A nanobody against a LytTR family transcriptional regulator

The site posed a problem of mixed chemistry: a helix bearing both hydrophobic and charged side chains lay beside strands whose backbone offered hydrogen bonds. A binder had to cover the greasy parts without leaving polar groups buried and unpaired. The target was a LytTR family transcriptional regulator from Bacillaceae, possibly a single domain of it. All structures here were predicted, and every verdict on binding came from scoring those models, not from experiment.

Target sequence: MRATIKLEMLVDVTAENKYAMGAEIFVAGELVKVASLYVTAESGNQAIYLAIARVLEELPNEVDSVLFRSSHRQFIKRTKLRERFEVIADGKTLYFQKVRKQHIALLLADDAIKRQADCIANI

Starting nanobody sequence: QVQLVESGGGLVQPGGSLRLSCAASRSISGAFKVGWYRQAPGKERESVASHFSDGTIYYADSVKGRFTISRDNAKNTVYLQMNSLKPEDTAVYYCTTLSLSEERSSWGQGTQVTVSS

Here is the predicted structure of the unmutated complex.
Amino acid sequence: MRATIKLEMLVDVTAENKYAMGAEIFVAGELVKVASLYVTAESGNQAIYLAIARVLEELPNEVDSVLFRSSHRQFIKRTKLRERFEVIADGKTLYFQKVRKQHIALLLADDAIKRQADCIANI
Amino acid sequence: QVQLVESGGGLVQPGGSLRLSCAASRSISGAFKVGWYRQAPGKERESVASHFSDGTIYYADSVKGRFTISRDNAKNTVYLQMNSLKPEDTAVYYCTTLSLSEERSSWGQGTQVTVSS
């Protein structure tokens, strides 16, 4: 079973080491969850790592393949991302694609900045 | 929890129009998204139209230019104006809201739209 995750990041410019991540979680082509995450991290790359780990926890056990789609330039270096995430993939095959800005995921990230808290909502 | 009740469905000839209404039991002004989904027999549920908290509106490609979503916050009501209806638009239409602060979506029971000559 395949999941697709649209993921975007914003930096909270008003706070040190605070990042916001928005995610749309699709399972078998259907949007099932959204995430609005407010994370403490030393860098944007670490924030993305933490957000991906958190989102992977929300997937059904039947999911064995995950496609992450983001405008973040880190997603150009897909081989390095697979190596970095191998431990948290937990036997799942992870794919990464750099795409244009995902507007809804950005709105979710902006919400996390405003609330300064995590939210995961079922559709 | 908010309750959503759809109305305005029915049987209509191809090329006709219908206006769906969705009455909410309480304020929807704080919702991250209000929208309409549809499901035809034997098919997956699909998004038809969405109205996001920042004012952005999205439509499915199959309905773009024919359907219009709107909301009246004073009446806690969401509308779907459906013009130039086609047999392919035949489905049960569901109203939905998504509240991030409450970490959940709410769904109506649906209203049937049948487009047939």
């Amino acid at each position: 079973m395949r999941a697709t995750i649209k993921l975007e990041m914003l930096v909270d410019v008003t706070a040190e080491n605070k990042y916001a991540m928005g995610a749309e979680i699709f399972v078998a082509g259907e949007l099932v969850k959204v995430a609005s995450l407010y994370v403490t991290a030393e860098s944007g790359n670490q924030a993305i790592y933490l957000a991906i780990a958190r989102v992977l926890e929300e997937l059904p056990n039947e999911v064995d393949s995950v496609l992450f789609r983001s405008s973040h330039r880190q997603f150009i270096k897909r081989t390095k991302l697979r190596e970095r995430f191998e431990v948290i993939a937990d036997g799942k095959t992870l794919y990464f694609q750099k795409v244009r800005k995902q507007h809804i995921a950005l709105l979710l990230a902006d919400d996390a900045i405003k609330r300064q808290a995590d939210c995961i909502a079922n559709i | 929890q908010v309750q959503l009740v759809e109305s305005g469905g029915g049987l209509v000839q191809p090329g006709g129009s219908l206006r769906l209404s969705c009455a909410a039991s309480r304020s929807i002004s704080g919702a991250f998204k209000v929208g309409w989904y549809r499901q035809a027999p034997g098919k997956e549920r699909e998004s038809v139209a969405s109205h996001f908290s920042d004012g952005t509106i999205y439509y499915a490609d199959s309905v773009k230019g024919r359907f219009t979503i709107s909301r009246d916050n004073a009446k806690n009501t969401v509308y779907l104006q459906m013009n130039s209806l086609k047999p392919e638009d035949t489905a049960v239409y569901y109203c939905t809201t998504l509240s991030l602060s409450e970490e959940r979506s709410s769904w109506g029971q649906g209203t049937q739209v049948t487009v047939s000559s």

Numbering ran sequentially along each chain, without an antibody scheme. In the starting model, the binder's Phe32 in CDR1 and Phe52, Asp54 and Thr56 in CDR2 met the target helix at His103, Ile104, Leu107 and Leu108. CDR3 reached from that helix to the target's C-terminal stretch, Cys119 to Ile123. Each step was compared with the reference, the best design up to then.

The first step combined F32A and D54I, and ranked far worse. The binder's Phe32 had covered target Leu107 and Leu108, while its Asp54 had hydrogen-bonded to target His103. Alanine offers little to cover leucines and isoleucine cannot make that bond, so either loss might explain why no reliable pose emerged.

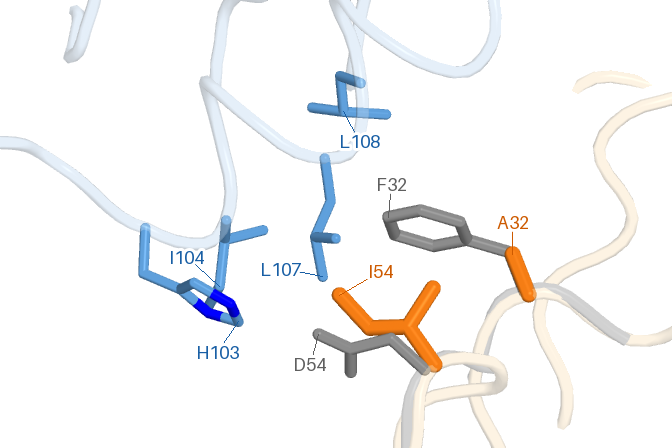
D54I and F32A laid onto the earlier pose near target His103, Ile104, Leu107 and Leu108, with old side chains gray, new ones orange and target residues blue. The close-ups each come from a single predicted structure, whose polar contacts are dashed; the text follows the consensus of the predictions, so the two can differ.

F52L with S105T was far inferior by the score. The binder's Phe52 had rested on target Ile104 and Leu107, and its Ser105 in CDR3 had paired backbones with target Asn122. Both substitutions were chemically modest, and these contacts did not explain why the model could no longer place the binder confidently.

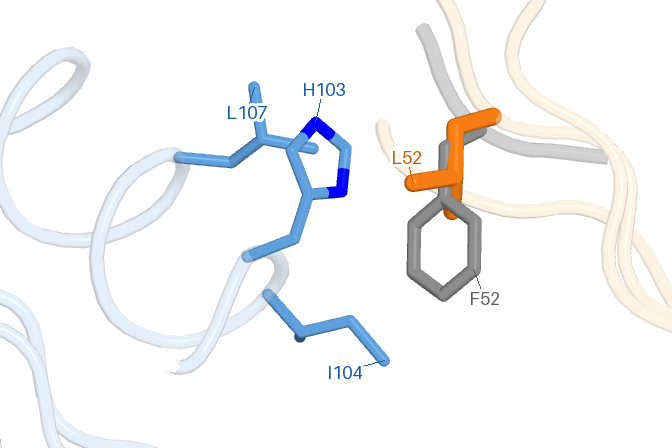
F52L superimposed on the earlier pose, beside target His103, Ile104 and Leu107.

Next came F32A, D54I, Y58K and L100R, together expected to hurt greatly. The binder's Tyr58 in CDR2 had no consistent contact, but its Leu100 in CDR3 had nestled against target Leu108, Asp111 and Cys119. The pose became uncertain, though the first two substitutions had done that without the added charges.

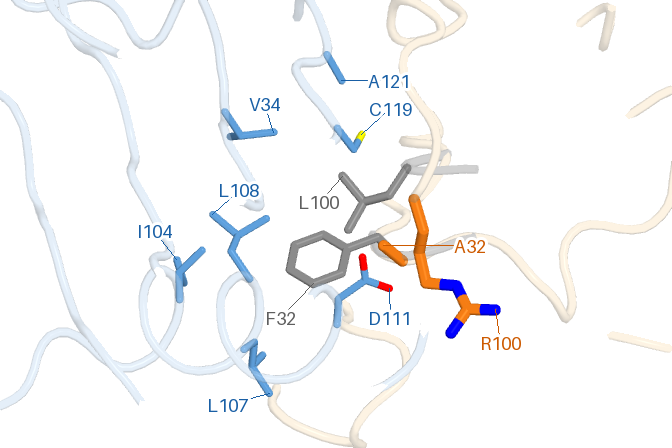
L100R and F32A on the earlier pose, with target Leu107, Leu108, Asp111 and Cys119.

A step with T56Y, Y58E, L100E and E103Q was expected to reduce affinity sharply. The binder's Thr56 had touched target His103, and its Glu103 had lain along target Ile120 and Ala121. No dependable pose remained. Glutamate at binder position 100 would have put like charge near target Asp111, one plausible cause among four changes.

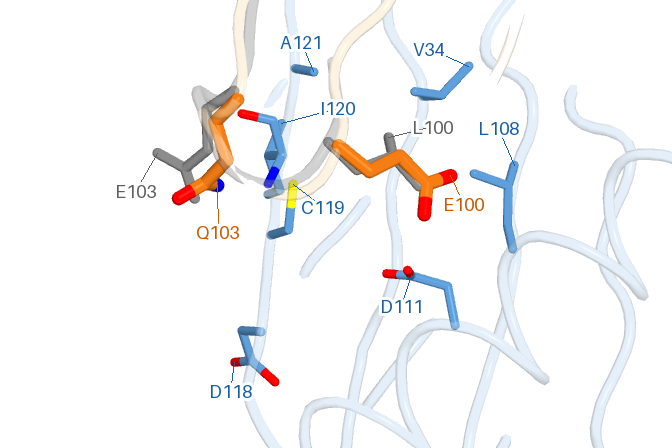
E103Q and L100E on the earlier pose, near target Asp111, Cys119, Ile120 and Ala121.

With F52E and Y58P, the design ranked much worse. A carboxylate replaced the ring that had covered target Ile104 and Leu107, and proline removed a backbone hydrogen-bond donor from the binder. Either could have contributed to the unresolved docking.

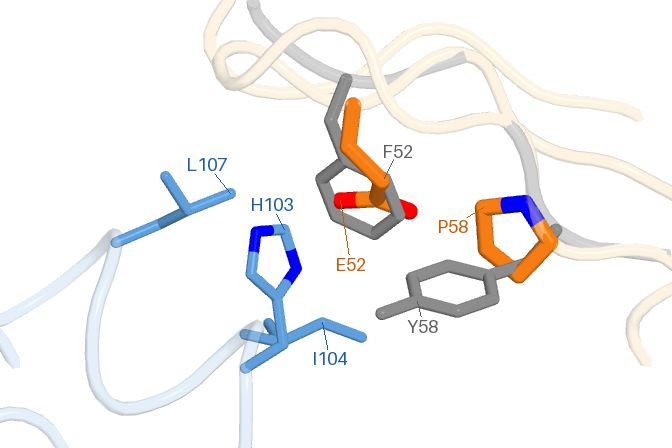
F52E and Y58P overlaid on the earlier pose, by target His103, Ile104 and Leu107.

The set F52V, Y58F, L98F and E103D was also far inferior by the score. It shrank the binder side chains facing target Leu107 and Ile120, and enlarged its Leu98, a CDR3 residue touching target Ile123. Without a trustworthy pose, the effects could not be separated.

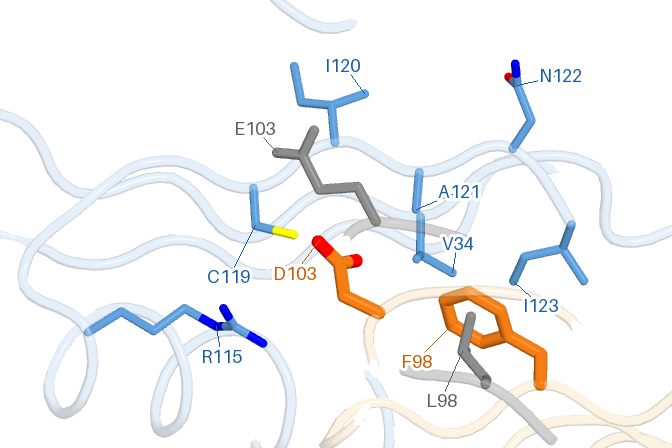
E103D and L98F with target Val34 and Cys119 through Ile123.

L98F returned alongside R104Q, a pairing expected to hurt badly. The binder's Arg104 had only grazed target Ala121 and Asn122. The pose was again uncertain, perhaps because a rigid ring fitted poorly beside target Ile123, although L98F was never tested alone.

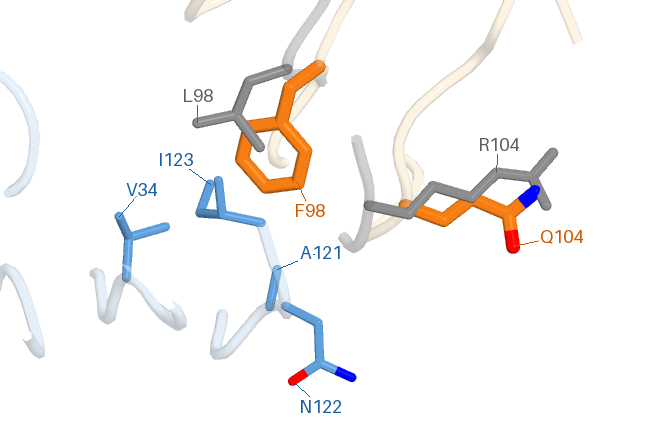
L98F and R104Q near target Val34, Ala121, Asn122 and Ile123.

L100M and E103K in CDR3 together ranked better. The binder's Met100 kept leucine's contacts with target Leu108, Asp111 and Cys119 and added Val34, as might suit a longer, more flexible hydrophobic chain. Its Lys103 traded target Ile120 and Ala121 for Cys119 and made a backbone hydrogen bond with Asn122. Both substitutions entered the reference, their separate shares unknown.

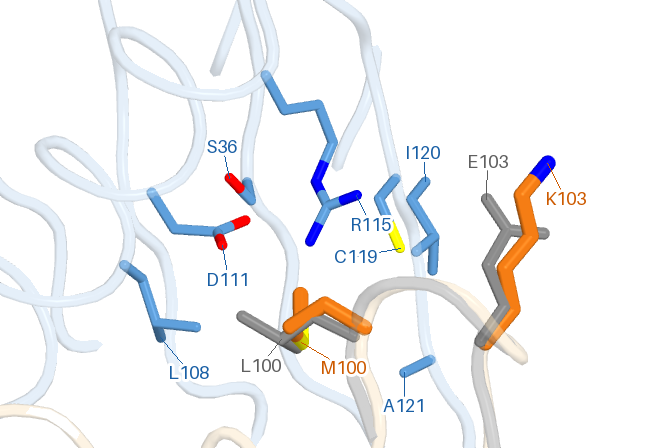
L100M and E103K among target Leu108, Asp111, Arg115, Cys119, Ile120 and Ala121.

On that background, S53R, L98V, M100T and K103L were expected to reduce affinity greatly. The binder's Ser53 in CDR2 had only brushed target Leu107, but its Leu98 and Met100 had both reached target Val34, and Lys103 had met Cys119. Shortening the three CDR3 side chains may have loosened that packing, and no convincing pose was found.

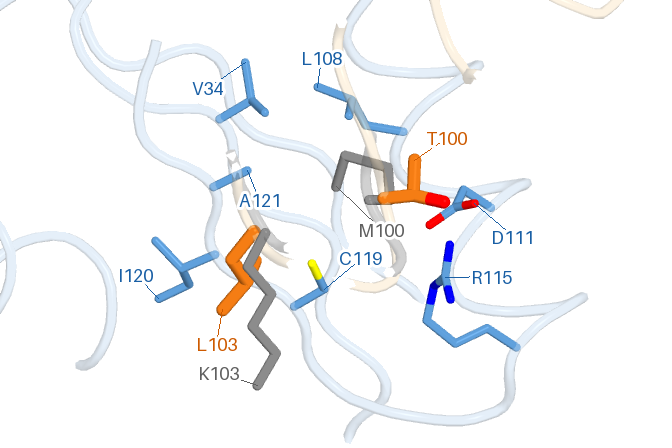
M100T and K103L placed on the earlier pose, with target Val34, Leu108, Asp111 and Cys119.

K33A with S105I was superior by the score. Binder position 33 in CDR1 made no lasting contact before or after. The binder's Ile105 kept serine's backbone bond to target Asn122 and its contact with Ile123, while also packing against target Lys33, Ala121 and Asn122. A larger hydrophobic group plausibly filled the space between these strands, though K33A may have acted indirectly.

Elsewhere, the binder's Phe32 reached target Asp111, and its framework Tyr37 and Glu44 gained packing with target Leu31 and a hydrogen bond to Thr4, respectively. Its Asp54 and Thr56 let go of target His103, and Asp54 also left Leu107. Both substitutions were carried forward.

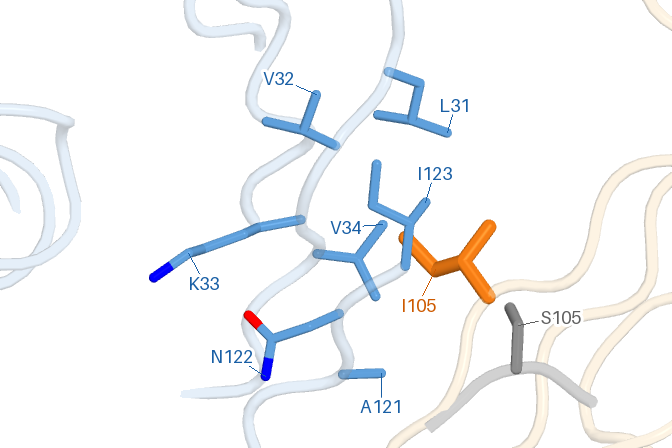
S105I beside target Leu31, Lys33, Val34, Ala121, Asn122 and Ile123.

The combination A31V, F32L, S50A and F52V was expected to enhance affinity. Binder position 31 in CDR1 stayed clear of the target, and position 50 in CDR2 still only skimmed target Ile104. Leu32 and Val52 of the binder both held target Leu107 but gave up Leu108 and Ile104, respectively, with Leu32 retaining Asp111.

The smaller side chains may have let the binder settle differently. Its Glu44 and Asp54 formed salt bridges with target Arg69 and Lys114, and its Met100 reached target Ala121, while its Arg45 lost a salt bridge and packing with target Glu30. All four substitutions joined the reference. F52V had earlier been part of a much poorer variant, so its value could not be judged apart from its companions.

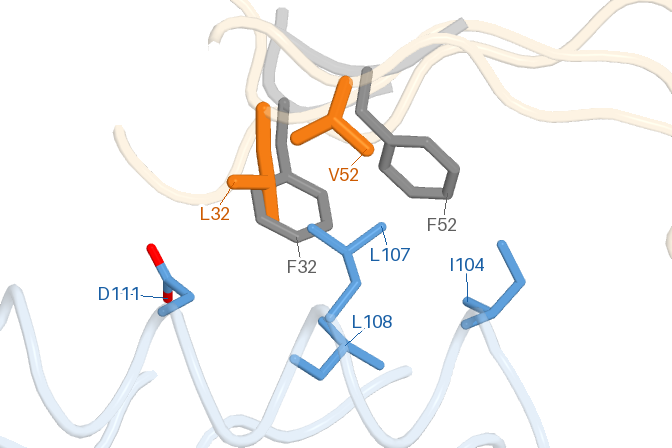
F32L and F52V facing target Ile104, Leu107, Leu108 and Asp111.

L32Y and M100L then ranked far worse. Tyrosine brought bulk and a hydroxyl to the contact with target Leu107 and Asp111, and leucine replaced a methionine that touched both helix and strands. Leucine had been accommodated there at the start, so the loss of a credible pose may have reflected the tyrosine or the altered surroundings.

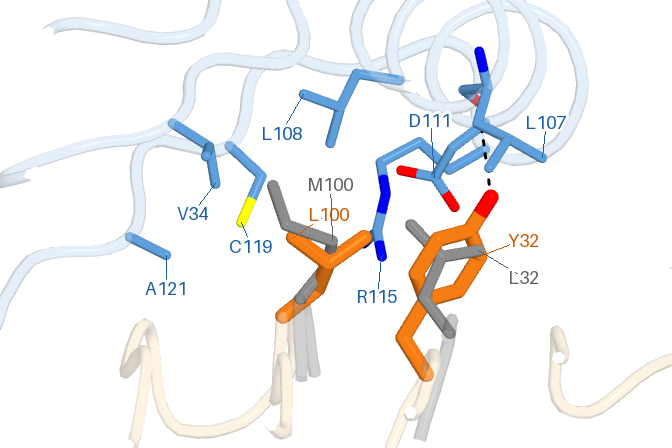
M100L and L32Y with target Val34, Leu107, Leu108, Asp111 and Cys119.

V52R, Y58V, S101D and I105R were jointly expected to hurt severely. The binder's Tyr58 had by now come to rest on target His103, and its Ser101 in CDR3 lightly touched target Arg115. The arginines put charge where valine had met target Leu107 and isoleucine had met Val34 and Ile123, a likely reason the docking became unreliable.

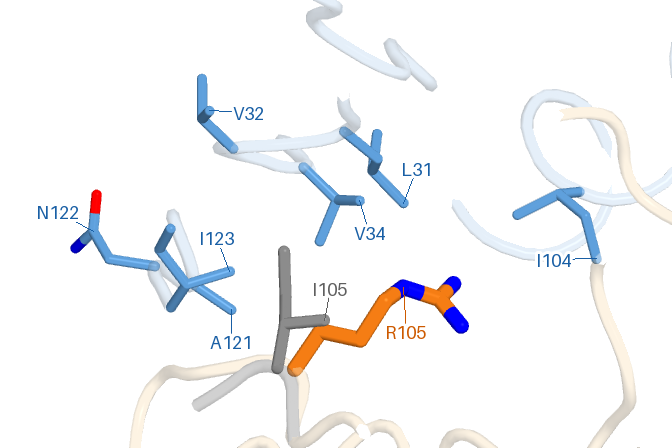
I105R set on the earlier pose, near target Val34, Ala121, Asn122 and Ile123.

The conservative pair L32I and Y58F was markedly inferior by the score. The binder's Phe58 still lay against target His103, but its Ile32 lost Leu107 and Asp111 and merely grazed Leu108. The salt bridges to target Arg69 and Lys114 disappeared, although binder Ile105 gained target Leu31. Branching closer to the backbone at position 32 may have spoiled the fit, but the missing tyrosine hydroxyl could not be ruled out.

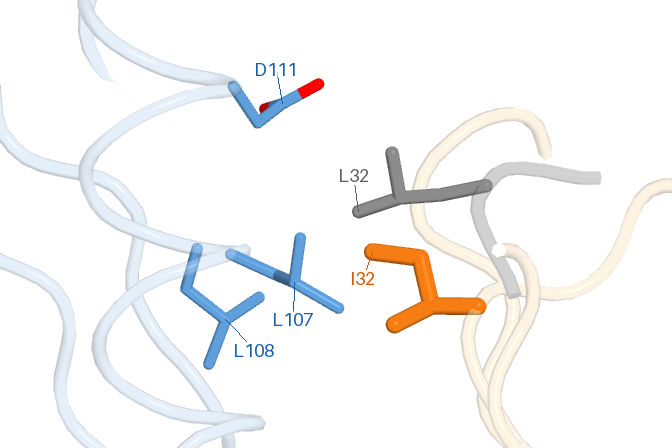
L32I next to target Leu107, Leu108 and Asp111.

L98R with S99D was expected to reduce affinity substantially. In the reference, these CDR3 residues made only glancing contacts, Leu98 with target Val34 and Ile104, and Ser99 with target Ala121. No firm pose resulted, possibly because two charges sat poorly near nonpolar surface or reshaped the loop.

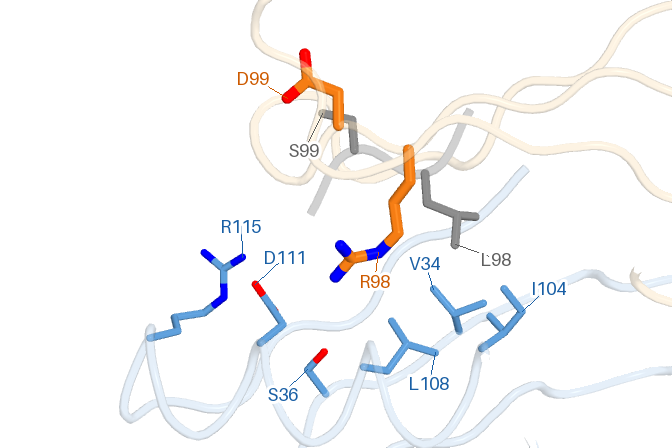
L98R and S99D on the earlier pose, near target Val34, Ile104, Leu108 and Asp111.

A variant carrying V52M, K103R, R104S and I105T ranked much worse. Besides lengthening the side chain against target Leu107, it altered all three binder residues hydrogen-bonded to the backbone of target Asn122 and Ile123. Serine lacks arginine's reach and threonine offers less hydrophobic surface than isoleucine, which may explain the poorly defined pose.

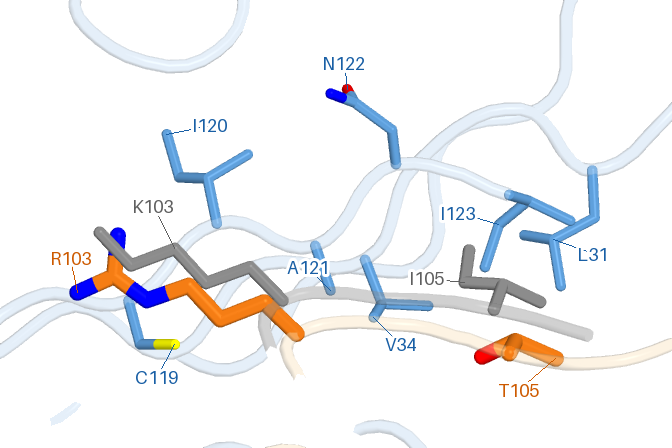
I105T and K103R mapped onto the earlier pose, along target Cys119 through Ile123.

The best design overall therefore carried A31V, F32L, K33A, S50A, F52V, L100M, E103K and S105I. It ranked far better than the start, and its interface was predicted with confidence.

Final nanobody sequence: QVQLVESGGGLVQPGGSLRLSCAASRSISGVLAVGWYRQAPGKERESVAAHVSDGTIYYADSVKGRFTISRDNAKNTVYLQMNSLKPEDTAVYYCTTLSMSEKRISWGQGTQVTVSS

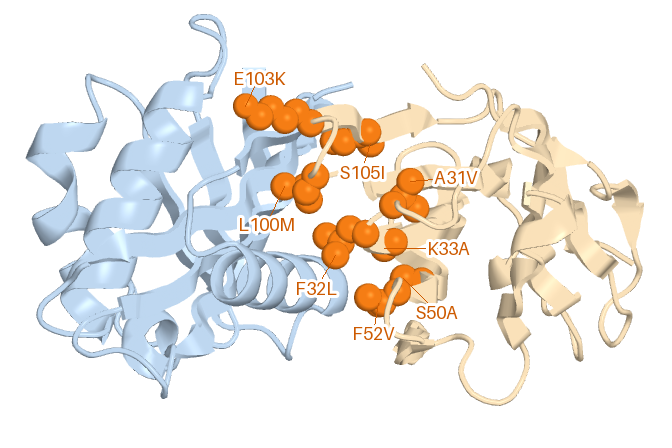
The final complex, with the target pale blue, the binder pale orange and side chains differing from the start as orange spheres.

The predictions favored a hydrophobic CDR3 anchor, with methionine at binder position 100 spanning target Val34, Leu108, Asp111, Cys119 and Ala121, and isoleucine at 105 against the strands. The binder's Lys103 and Ile105 paired backbones with target Asn122, while its Arg104 hydrogen-bonded to the backbone of Ile123. On the helix, the favored design offered leucine at 32 and valine at 52 to target Leu107, and tyrosine at 58 to target His103.

Around that core, the models favored acidic binder residues opposite basic target ones: Glu44 with Arg69, Asp54 with Lys114, and Asp61 with Arg100. The binder's framework Tyr37 and Trp107 covered target Leu31, with Tyr37 also hydrogen-bonding to target Glu24. The predictions argued against charge at binder positions 52, 98, 100 and 105, and against alanine, tyrosine or isoleucine at 32. Since every step changed several residues, these preferences were inferred from combinations.